Reading the Edits in a Minibinder Against a DUF86 Domain-Containing Protein

The target is a DUF86 domain-containing protein from Alphaproteobacteria, and the binder is a 91-residue minibinder. Every structure and every verdict on binding here is computed from predicted complexes; nothing has been measured.

Target sequence: MQSGKLPQVRLRHIIESIDGIIDATTGVSGREIAESFVLMRALERAIQIISEAAKELPAEMRALEPSVPWTDVIGIGNVLRHEYHRVREETLLAILTDELPVLRLAAVRLLAGIESQPR

Starting design: MSRAASERARRERRRPPGLEVRPDGSVVIPGGWAAALAEILGLPPSSPPERVVPLEEALRWLEEAIERLRGRPEHEALVAHFERLAEFLRQ

Computed backbone of the complex, before any changes:
Amino acid sequence: MQSGKLPQVRLRHIIESIDGIIDATTGVSGREIAESFVLMRALERAIQIISEAAKELPAEMRALEPSVPWTDVIGIGNVLRHEYHRVREETLLAILTDELPVLRLAAVRLLAGIESQPR
Amino acid sequence: MSRAASERARRERRRPPGLEVRPDGSVVIPGGWAAALAEILGLPPSSPPERVVPLEEALRWLEEAIERLRGRPEHEALVAHFERLAEFLRQ
């Protein structure tokens, strides 16, 4: 099993990217984030990384967390890569506060499930 | 179901995300954080996407979440985040 294809690597990328952007934005209002060139670029990049890692998870693993809107998570990354001008700041900010916290909890549960499996 | 609730929440709240302390001392907790805290605290899922609570209640939720997650290495960053938020709110 190659490290670049291991689900636990993808899950750690999701968790680390969420943690990084949450850390960078702690105590910063949404208006301040929207007005910051650096924070908005960091948010966009974090979401792209999260989206790509989610896309590379096995579908059966995504099915273990059906409350996560995986199609939307994966789809936003494609839009950011190919149609950047169509992604609104409000959408990115809503992802930060409305989607990422719950996704983080799900990613930790999935990672724990892998690490508890013998063989 | 969670997708439908999330979509309704996004349509109803087009506000700047982030933790906001209002002049009256209440705290606006964005919907994803409200849902995550409810899960950590073992509470029913939040029906409204965001919650507006007194400052003292927000601090109690953060402090209990910290206590429940403390000692779990997988949540160390989240604990640190909650500790920084609690410190910010106390100022």
């Amino acid at each position: 099993m190659q490290s670049g294809k291991l689900p636990q690597v993808r899950l750690r990328h999701i968790i680390e990217s969420i943690d990084g952007i949450i850390d960078a934005t702690t105590g910063v209002s949404g208006r301040e984030i929207a007005e910051s060139f650096v924070l908005m670029r960091a948010l966009e990049r974090a979401i792209q990384i999260i989206s790509e890692a989610a896309k590379e998870l096995p579908a059966e693993m995504r099915a273990l967390e059906p409350s996560v809107p995986w199609t939307d998570v994966i789809g936003i990354g494609n839009v950011l890569r190919h149609e950047y001008h169509r992604v609104r700041e409000e959408t990115l900010l809503a992802i930060l506060t409305d989607e990422l916290p719950v996704l983080r909890l799900a990613a930790v549960r999935l990672l724990a499930g892998i690490e508890s499996q013998p063989r | 179901m969670s997708r439908a609730a999330s979509e309704r929440a996004r349509r109803e709240r087009r506000r700047p995300p982030g933790l906001e302390v209002r002049p009256d001392g209440s705290v606006v907790i964005p919907g994803g954080w409200a849902a995550a805290l409810a899960e950590i605290l073992g509470l029913p899922p939040s029906s409204p996407p965001e919650r507006v609570v007194p400052l003292e209640e927000a601090l109690r939720w953060l402090e209990e979440a910290i206590e429940r997650l403390r000692g779990r290495p997988e949540h160390e960053a989240l604990v640190a985040h909650f500790e920084r938020l609690a410190e910010f709110l106390r100022q």

The starting design is modelled against two stretches of the target: a helix carrying Asp19, Ile22 and Asp23 with the loop after it, and a region running from Leu96 to Arg109. The binder's helix 1 offers Arg13, in a salt bridge with the target's Asp98. Its helix 2 brings Trp33 against Ile22 and Pro101, Ala36 and Ile40 against Leu105, and Glu39 into a salt bridge with Arg109. Gly32 pairs backbone to backbone with Thr97. From the binder's last loop, Glu74 and His75 reach Arg104 and Val108. In helix 4, Ala77 lies on Asp19, Leu78 on Arg104, His81 on Ile22 and Thr26, and Arg84 forms a salt bridge with Asp23. This design is the first incumbent, and each candidate is judged against whichever design holds that place.

The first candidate combines Pro16Val, Gly18Ala, Glu74Leu and Leu78Ile. For this variant, the interface with the target is predicted to bind far worse, so the incumbent stays. The model no longer settles on a placement for the binder. In the incumbent, Pro16 only grazes the target's Gly30 and Gly18 has no lasting contact, whereas Glu74 bonds to Arg104 through its backbone and rests on Val108. One possible reason is that leucine removes a negative charge near Arg104. The four edits cannot be separated.

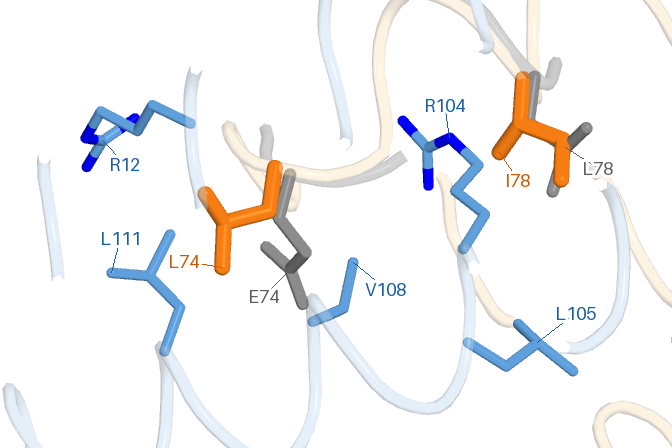
Glu74Leu and Leu78Ile, with the old side chains gray, the new ones orange, and the target's Arg104, Leu105 and Val108 among the residues in blue. Each close-up shows one of several predicted models, with close polar atoms joined by dashes; the discussion ignores those that don't recur across predictions.

The next candidate carries Ser6Met, in helix 1, and Arg84Glu, in helix 4. In the event of these edits, affinity for the target will probably decrease sharply, and the incumbent is kept. Ser6 makes only a glancing contact with Glu99, but Arg84 pairs with Asp23 and lies on Thr26. Glutamate would put a negative charge where a positive one meets Asp23, so repulsion is a likely contributor to the loss of a dependable pose.

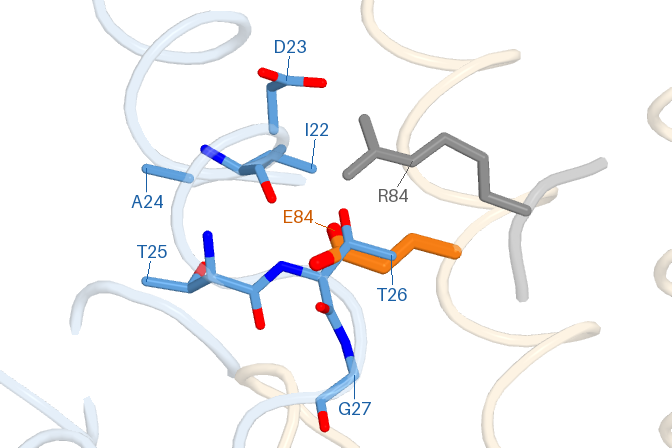
Arg84Glu laid onto the earlier design's pose, near the target's Asp23 and Thr26.

Another candidate tries Pro17Asp, Pro30Arg, Ala77Lys and Leu78Asp. For the binder in complex with the target, this is predicted to be a strongly affinity-reducing change, and the incumbent stands. Pro17 lightly touches Ser29, Gly30 and Thr97; Pro30 rests on Thr97, Ala77 on Asp19 and Leu78 on Arg104. All four uncharged side chains become charged, which probably disrupts these contacts. Lys77 and Asp78 each face a target residue of opposite charge, yet that does not rescue the predicted complex.

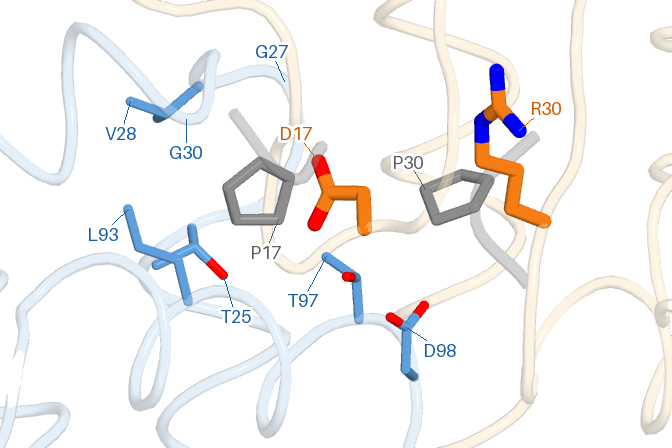
Pro17Asp and Pro30Arg laid onto the earlier design's pose, with the target's Gly30, Thr97 and Asp98.

Pro17Gly, Trp33Leu, Glu74Ile and Leu78Phe come together in the following candidate. With them, the binder likely ranks far below the incumbent, which remains in place. The model finds no reliable arrangement for the complex. Trp33 had covered Ile22 and Pro101 from helix 2. Leucine is still nonpolar but lacks the broad aromatic ring, a plausible part of the loss, though the other three edits may share in it.

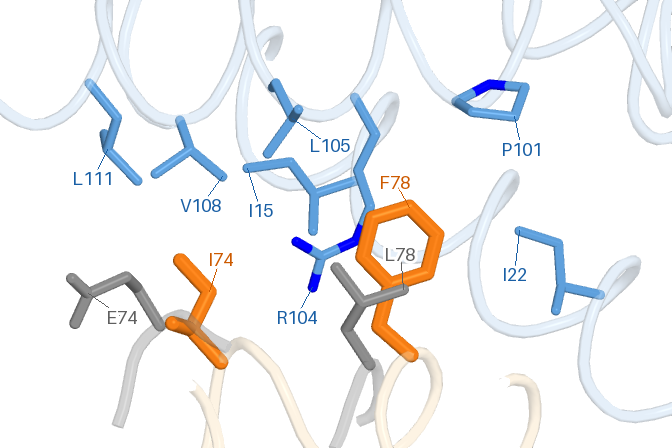
Glu74Ile and Leu78Phe beside the target's Arg104, Leu105 and Val108.

Now the edits are Ser6Arg, Gly31Gln, Ala36Ser and Ile40Glu, the last three in helix 2. After them, the binder likely binds much more loosely, and the incumbent does not change. Gly31 had used its backbone to bond with Asp98, while Ala36 and Ile40 sat against Leu105, Ala36 also meeting Pro101. Glutamate at position 40 swaps a greasy side chain for a charged one beside a leucine, a probable source of trouble within this group.

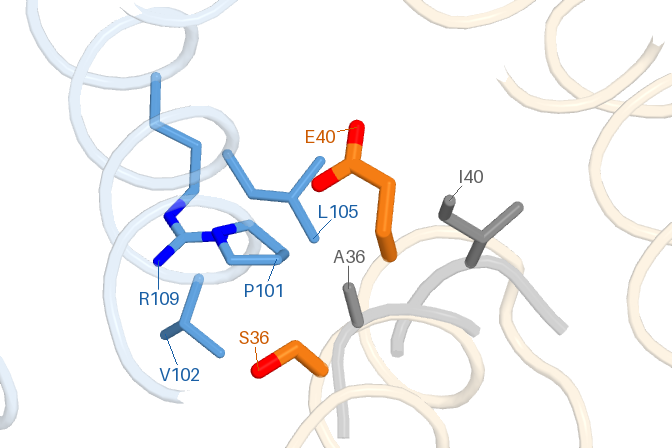
Ala36Ser and Ile40Glu laid onto the earlier design's pose, with the target's Pro101, Leu105 and Arg109.

A pair follows: Arg14Leu in helix 1 and Trp61Leu in helix 3. For this variant, the interface with the target is predicted to bind better, and the candidate becomes the new incumbent. Arg14 had only brushed Glu90; Leu14 lies against the target's Gly30, Glu90 and Leu93. Arg10 of the binder also gains salt bridges with Glu89 and Glu90. The nonpolar match between Leu14 and Leu93 may help, but position 61 has no steady contact before or after, and its share is unknown.

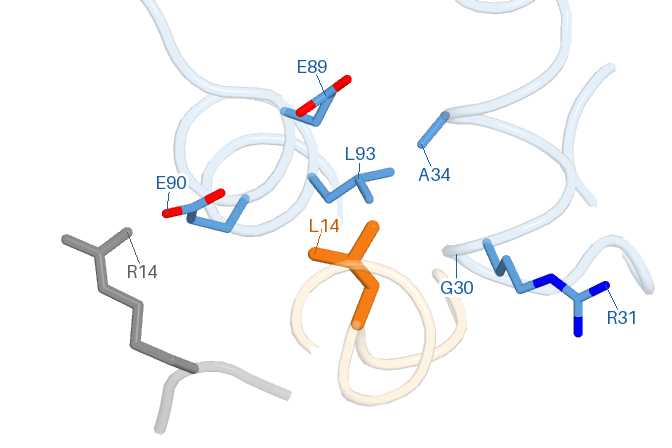
Arg14Leu, with the old binder laid onto the new pose, near the target's Gly30, Glu90 and Leu93.

Built on that design, the next candidate has Arg10Ile, Leu14Ala, Glu74Tyr and His81Tyr. In the event of these edits, affinity for the target will probably decrease, so the incumbent holds. Ile10 cannot keep the salt bridges with Glu89 and Glu90, Ala14 shrinks to a faint touch on Gly27, and Tyr81 keeps Ile22 but loses the hydrogen bond to Thr26. Tyr74 retains its backbone bond to Arg104 and adds contacts with Leu111 and Glu115. These gains apparently do not offset the lost charge pairing and polar contact.

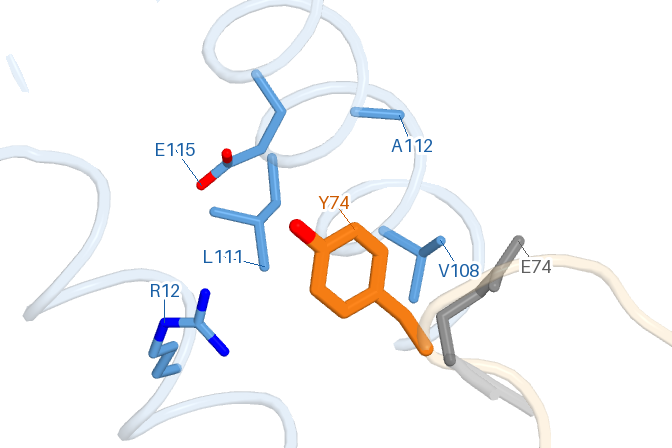
Glu74Tyr beside the target's Val108, Leu111 and Glu115.

Arg3Ala, in helix 1, and Pro16Val, in the loop after it, form another candidate. For the binder in complex with the target, this is predicted to be an affinity-reducing change, and the incumbent is retained. Position 3 has no steady target contact either way. Val16 moves from a light touch on Gly30 and Thr97 to firmer packing on Gly27, where the binder's Phe88 joins it, while Arg10 loses its salt bridge with Glu89. That lost charge pair may matter, but the contacts do not settle the question.

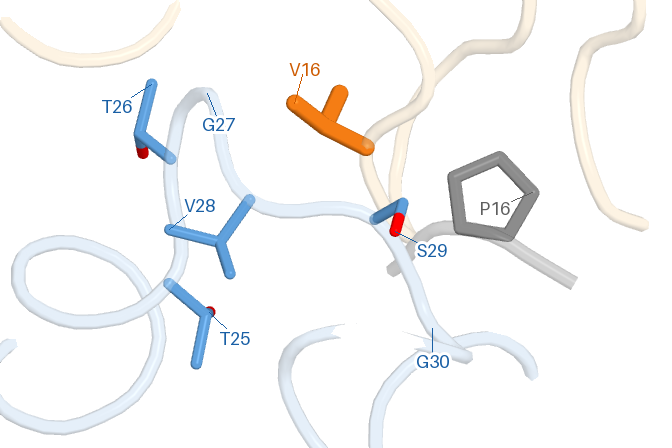
Pro16Val near the target's Gly27, Ser29 and Gly30.

The candidate after that holds Arg10Lys, Arg11Met, Leu14Phe and Leu78Ala. With these edits, the binder likely ranks far below the incumbent, which is carried on unchanged. Arg11 had lain on the target's Arg31 and Ala34 and paired with Glu89; methionine has no charge to maintain that pairing. Lys10 does keep its positive charge, so charge at position 10 is not the obvious culprit. The model gives no trustworthy placement from which to divide the blame.

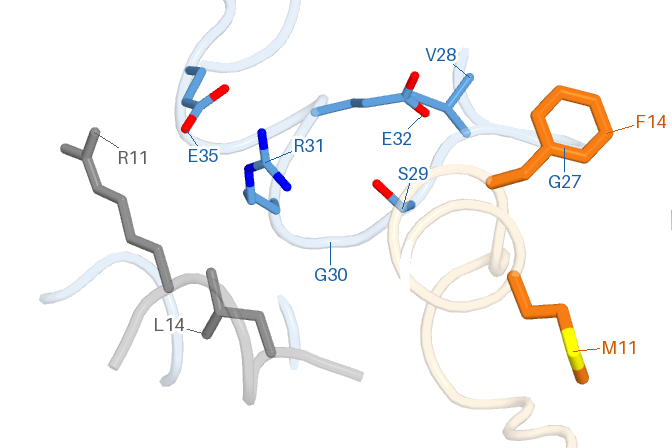
Leu14Phe and Arg11Met laid onto the earlier design's pose, with the target's Gly30 and Arg31.

Two neighbors in helix 2 change next: Gly32Tyr and Trp33Ser. After these edits, the binder likely binds far more loosely, and the incumbent remains. Gly32 is joined backbone to backbone with Thr97, and Trp33 covers Ile22 and Pro101. Serine is small and polar, so it probably cannot replace the tryptophan's nonpolar coverage. Whether Tyr32 would be tolerated alone is not shown.

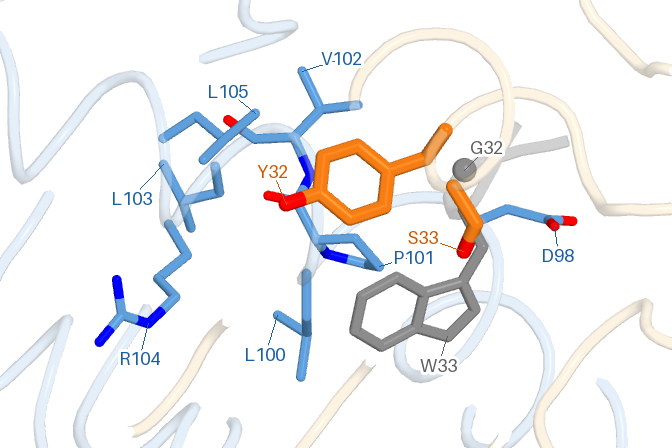
Gly32Tyr and Trp33Ser laid onto the earlier design's pose, with the target's Asp98 and Pro101.

Pro16Val returns in a candidate that also has Gly18Ala, Pro30Ala and Gly31Lys. For this variant, the interface with the target is predicted to bind better, and it takes over as the incumbent. Val16 again packs on Gly27, Ala30 stays against Thr97, and Lys31 now lies on Asp98, which Gly31 had scarcely met. Opposite charges at position 31 may help. Arg10 loses its salt bridge with Glu89 here too, so that loss alone does not doom a design.

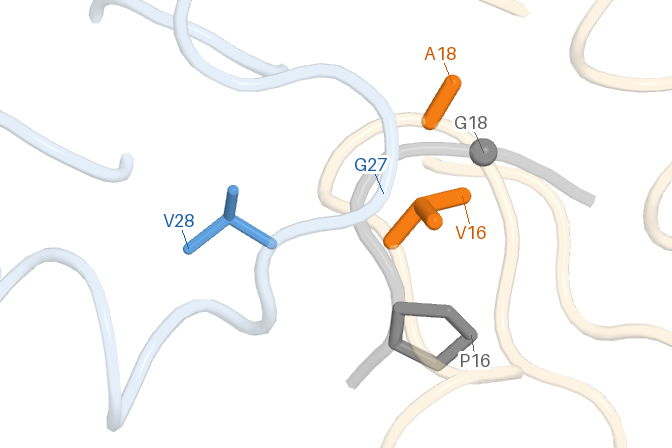
Pro16Val and Gly18Ala, with the old binder laid onto the new pose, near the target's Gly27 and Val28.

Arg13Thr, Gly32Pro, Ala77Glu and Phe88Asn make up the following candidate. In the event of these edits, affinity for the target will probably decrease sharply, leaving the incumbent as it was. Arg13 no longer has a steady contact to lose, but Gly32 still bonds with Thr97, Ala77 meets Asp19 and Phe88 lies on Gly27. Ala77 is replaced by a larger, charged side chain, as it was with Lys77, and this may be poorly accommodated; the other edits could be equally responsible.

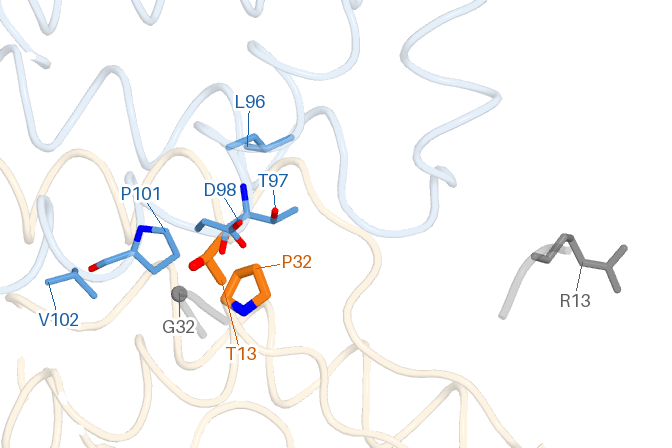
Gly32Pro and Arg13Thr laid onto the earlier design's pose, with the target's Thr97, Asp98 and Pro101.

Next come Glu39Arg, Ile40Leu, Glu74Lys and His75Asn. For the binder in complex with the target, this is predicted to be a strongly affinity-reducing change, and the incumbent persists. This time the complex is still modelled with a definite interface. Leu40 keeps its place on Leu105, and Lys74 keeps its backbone bond to Arg104. Arg39 finds Glu65 and Ser67 but sits near Arg109, whose positive charge likely repels it. Asn75 is left with only a weak touch on Arg104.

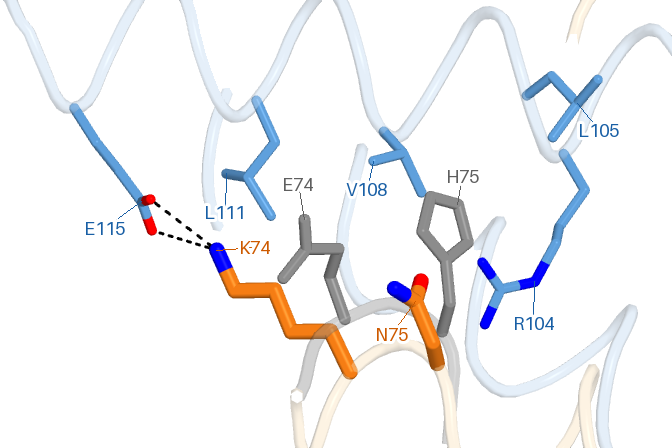
Glu74Lys and His75Asn beside the target's Arg104, Val108 and Glu115.

The candidate now considered has Arg15Gln, Lys31Arg, Glu39Gln and Arg84Lys. With these edits, the binder likely ranks above the incumbent and replaces it. Arg31 forms salt bridges with Asp98 and Glu99, where lysine had only packed on Asp98; this added charge pairing may contribute. Gln39 exchanges the salt bridge with Arg109 for a hydrogen bond while staying on Leu105. Lys84 preserves the pairing with Asp23, and Gln15 still makes only light contact.

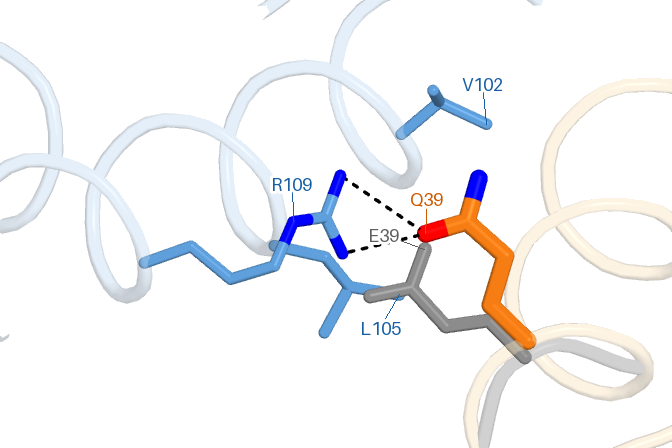
Glu39Gln near the target's Leu105 and Arg109.

From this design, a candidate takes Arg31Glu, Ala35Leu, Gln39Leu and His75Phe. After these edits, the binder likely binds much more loosely, so the incumbent stays put. Glu31 would face Asp98 and Glu99 with the same negative charge, a probable penalty. Leu39 and Phe75 also cannot supply the side-chain hydrogen bonds that Gln39 and His75 make with Arg109 and Arg104. Ala35 had barely met Val102.

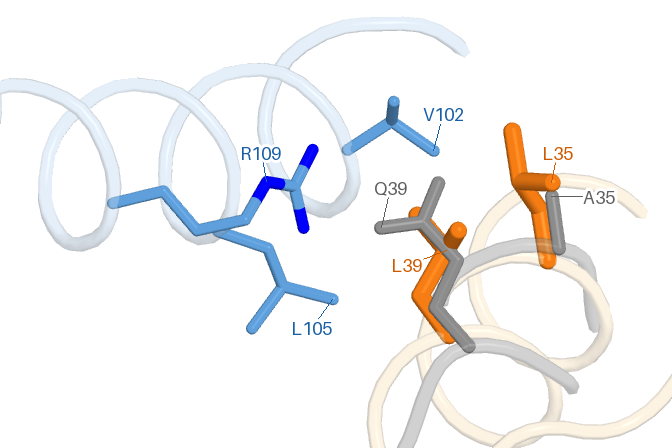
Gln39Leu and Ala35Leu laid onto the earlier design's pose, with the target's Val102, Leu105 and Arg109.

Arg8Trp, Gly32Tyr, Trp33Met and Gln39Tyr form another candidate. For this variant, the interface with the target is predicted to bind far worse, and the incumbent is kept. Arg8 had lain on the target's Arg31 despite their like charges. Met33 is nonpolar but not aromatic, so it may cover Ile22 and Pro101 less well, as with the earlier replacements there. With no confident arrangement, the individual effects remain entangled.

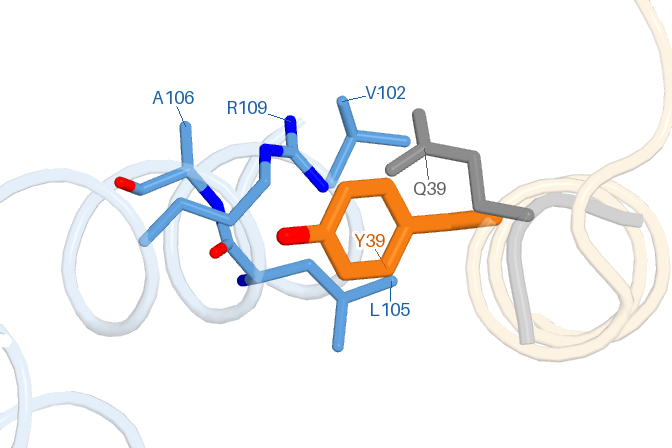
Gln39Tyr laid onto the earlier design's pose, with the target's Leu105 and Arg109.

The last candidate pairs Ala30Ser with Lys84Arg. In the event of these edits, affinity for the target will probably decrease, and the incumbent survives. Ser30 gains a side-chain hydrogen bond to the backbone of Thr97, and Arg84 makes the same contacts as Lys84. Elsewhere, the binder's Glu12 loses its packing on Arg31 and Pro17 its packing on Thr25. Those losses may outweigh the new bond, but the contacts do not prove it.

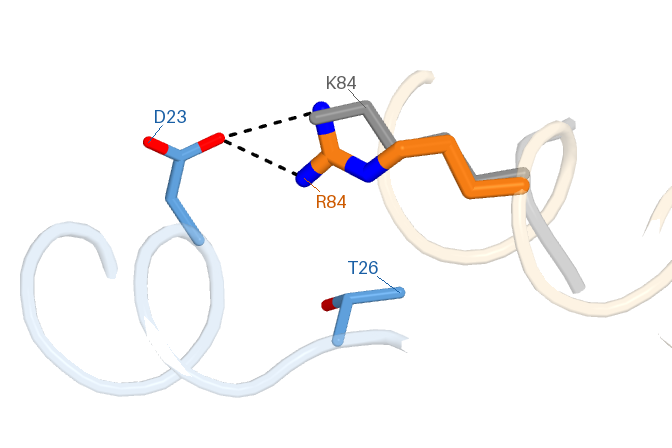
Lys84Arg near the target's Asp23 and Thr26.

The overall best is therefore the candidate that introduced Arg15Gln, Lys31Arg, Glu39Gln and Arg84Lys, on top of the edits carried forward before it. It is predicted to bind far better than the starting design.

Final design: MSRAASERARRERLQVPALEVRPDGSVVIARGWAAALAQILGLPPSSPPERVVPLEEALRLLEEAIERLRGRPEHEALVAHFEKLAEFLRQ

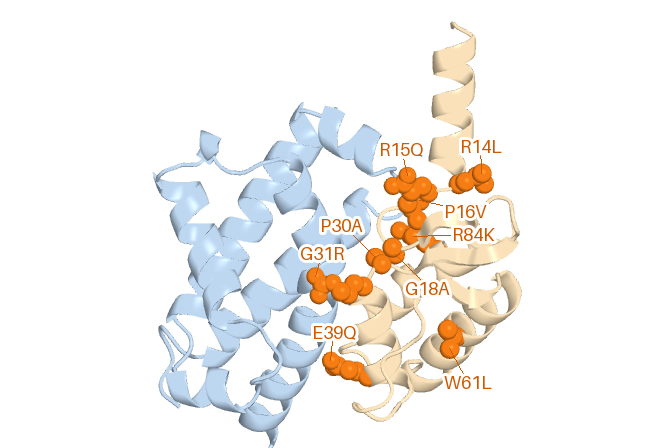
The whole final complex, with the target pale blue, the binder pale orange, and the side chains that differ from the start as orange spheres.

What the predictions favor is a nonpolar core ringed by matched charges. Keep tryptophan at binder position 33 against Ile22 and Pro101: leucine, serine and methionine all appear in far weaker candidates. Keep position 40 greasy for Leu105; leucine packs there too, though its own effect is unresolved. At 31, favor a positive side chain for Asp98 and Glu99, and avoid a negative one. At 39, glutamine suits Leu105 and Arg109, while arginine risks repulsion. At 84, a positive charge suits Asp23; lysine and arginine make alike contacts, and the choice between them is not isolated.

Be cautious with Gly32, Glu74, His75, Ala77 and Leu78, since every candidate altering them is predicted to be weaker, always with other edits present. Small alanine at 30 and leucine at 14 arrive in improved designs, but neither is proven alone. Valine at 16 appears in both stronger and weaker candidates, so its value depends on its company or remains hidden by it. Above all, a new contact is not a guaranteed gain: Tyr74 and Ser30 both add some, in candidates that are predicted to bind less well.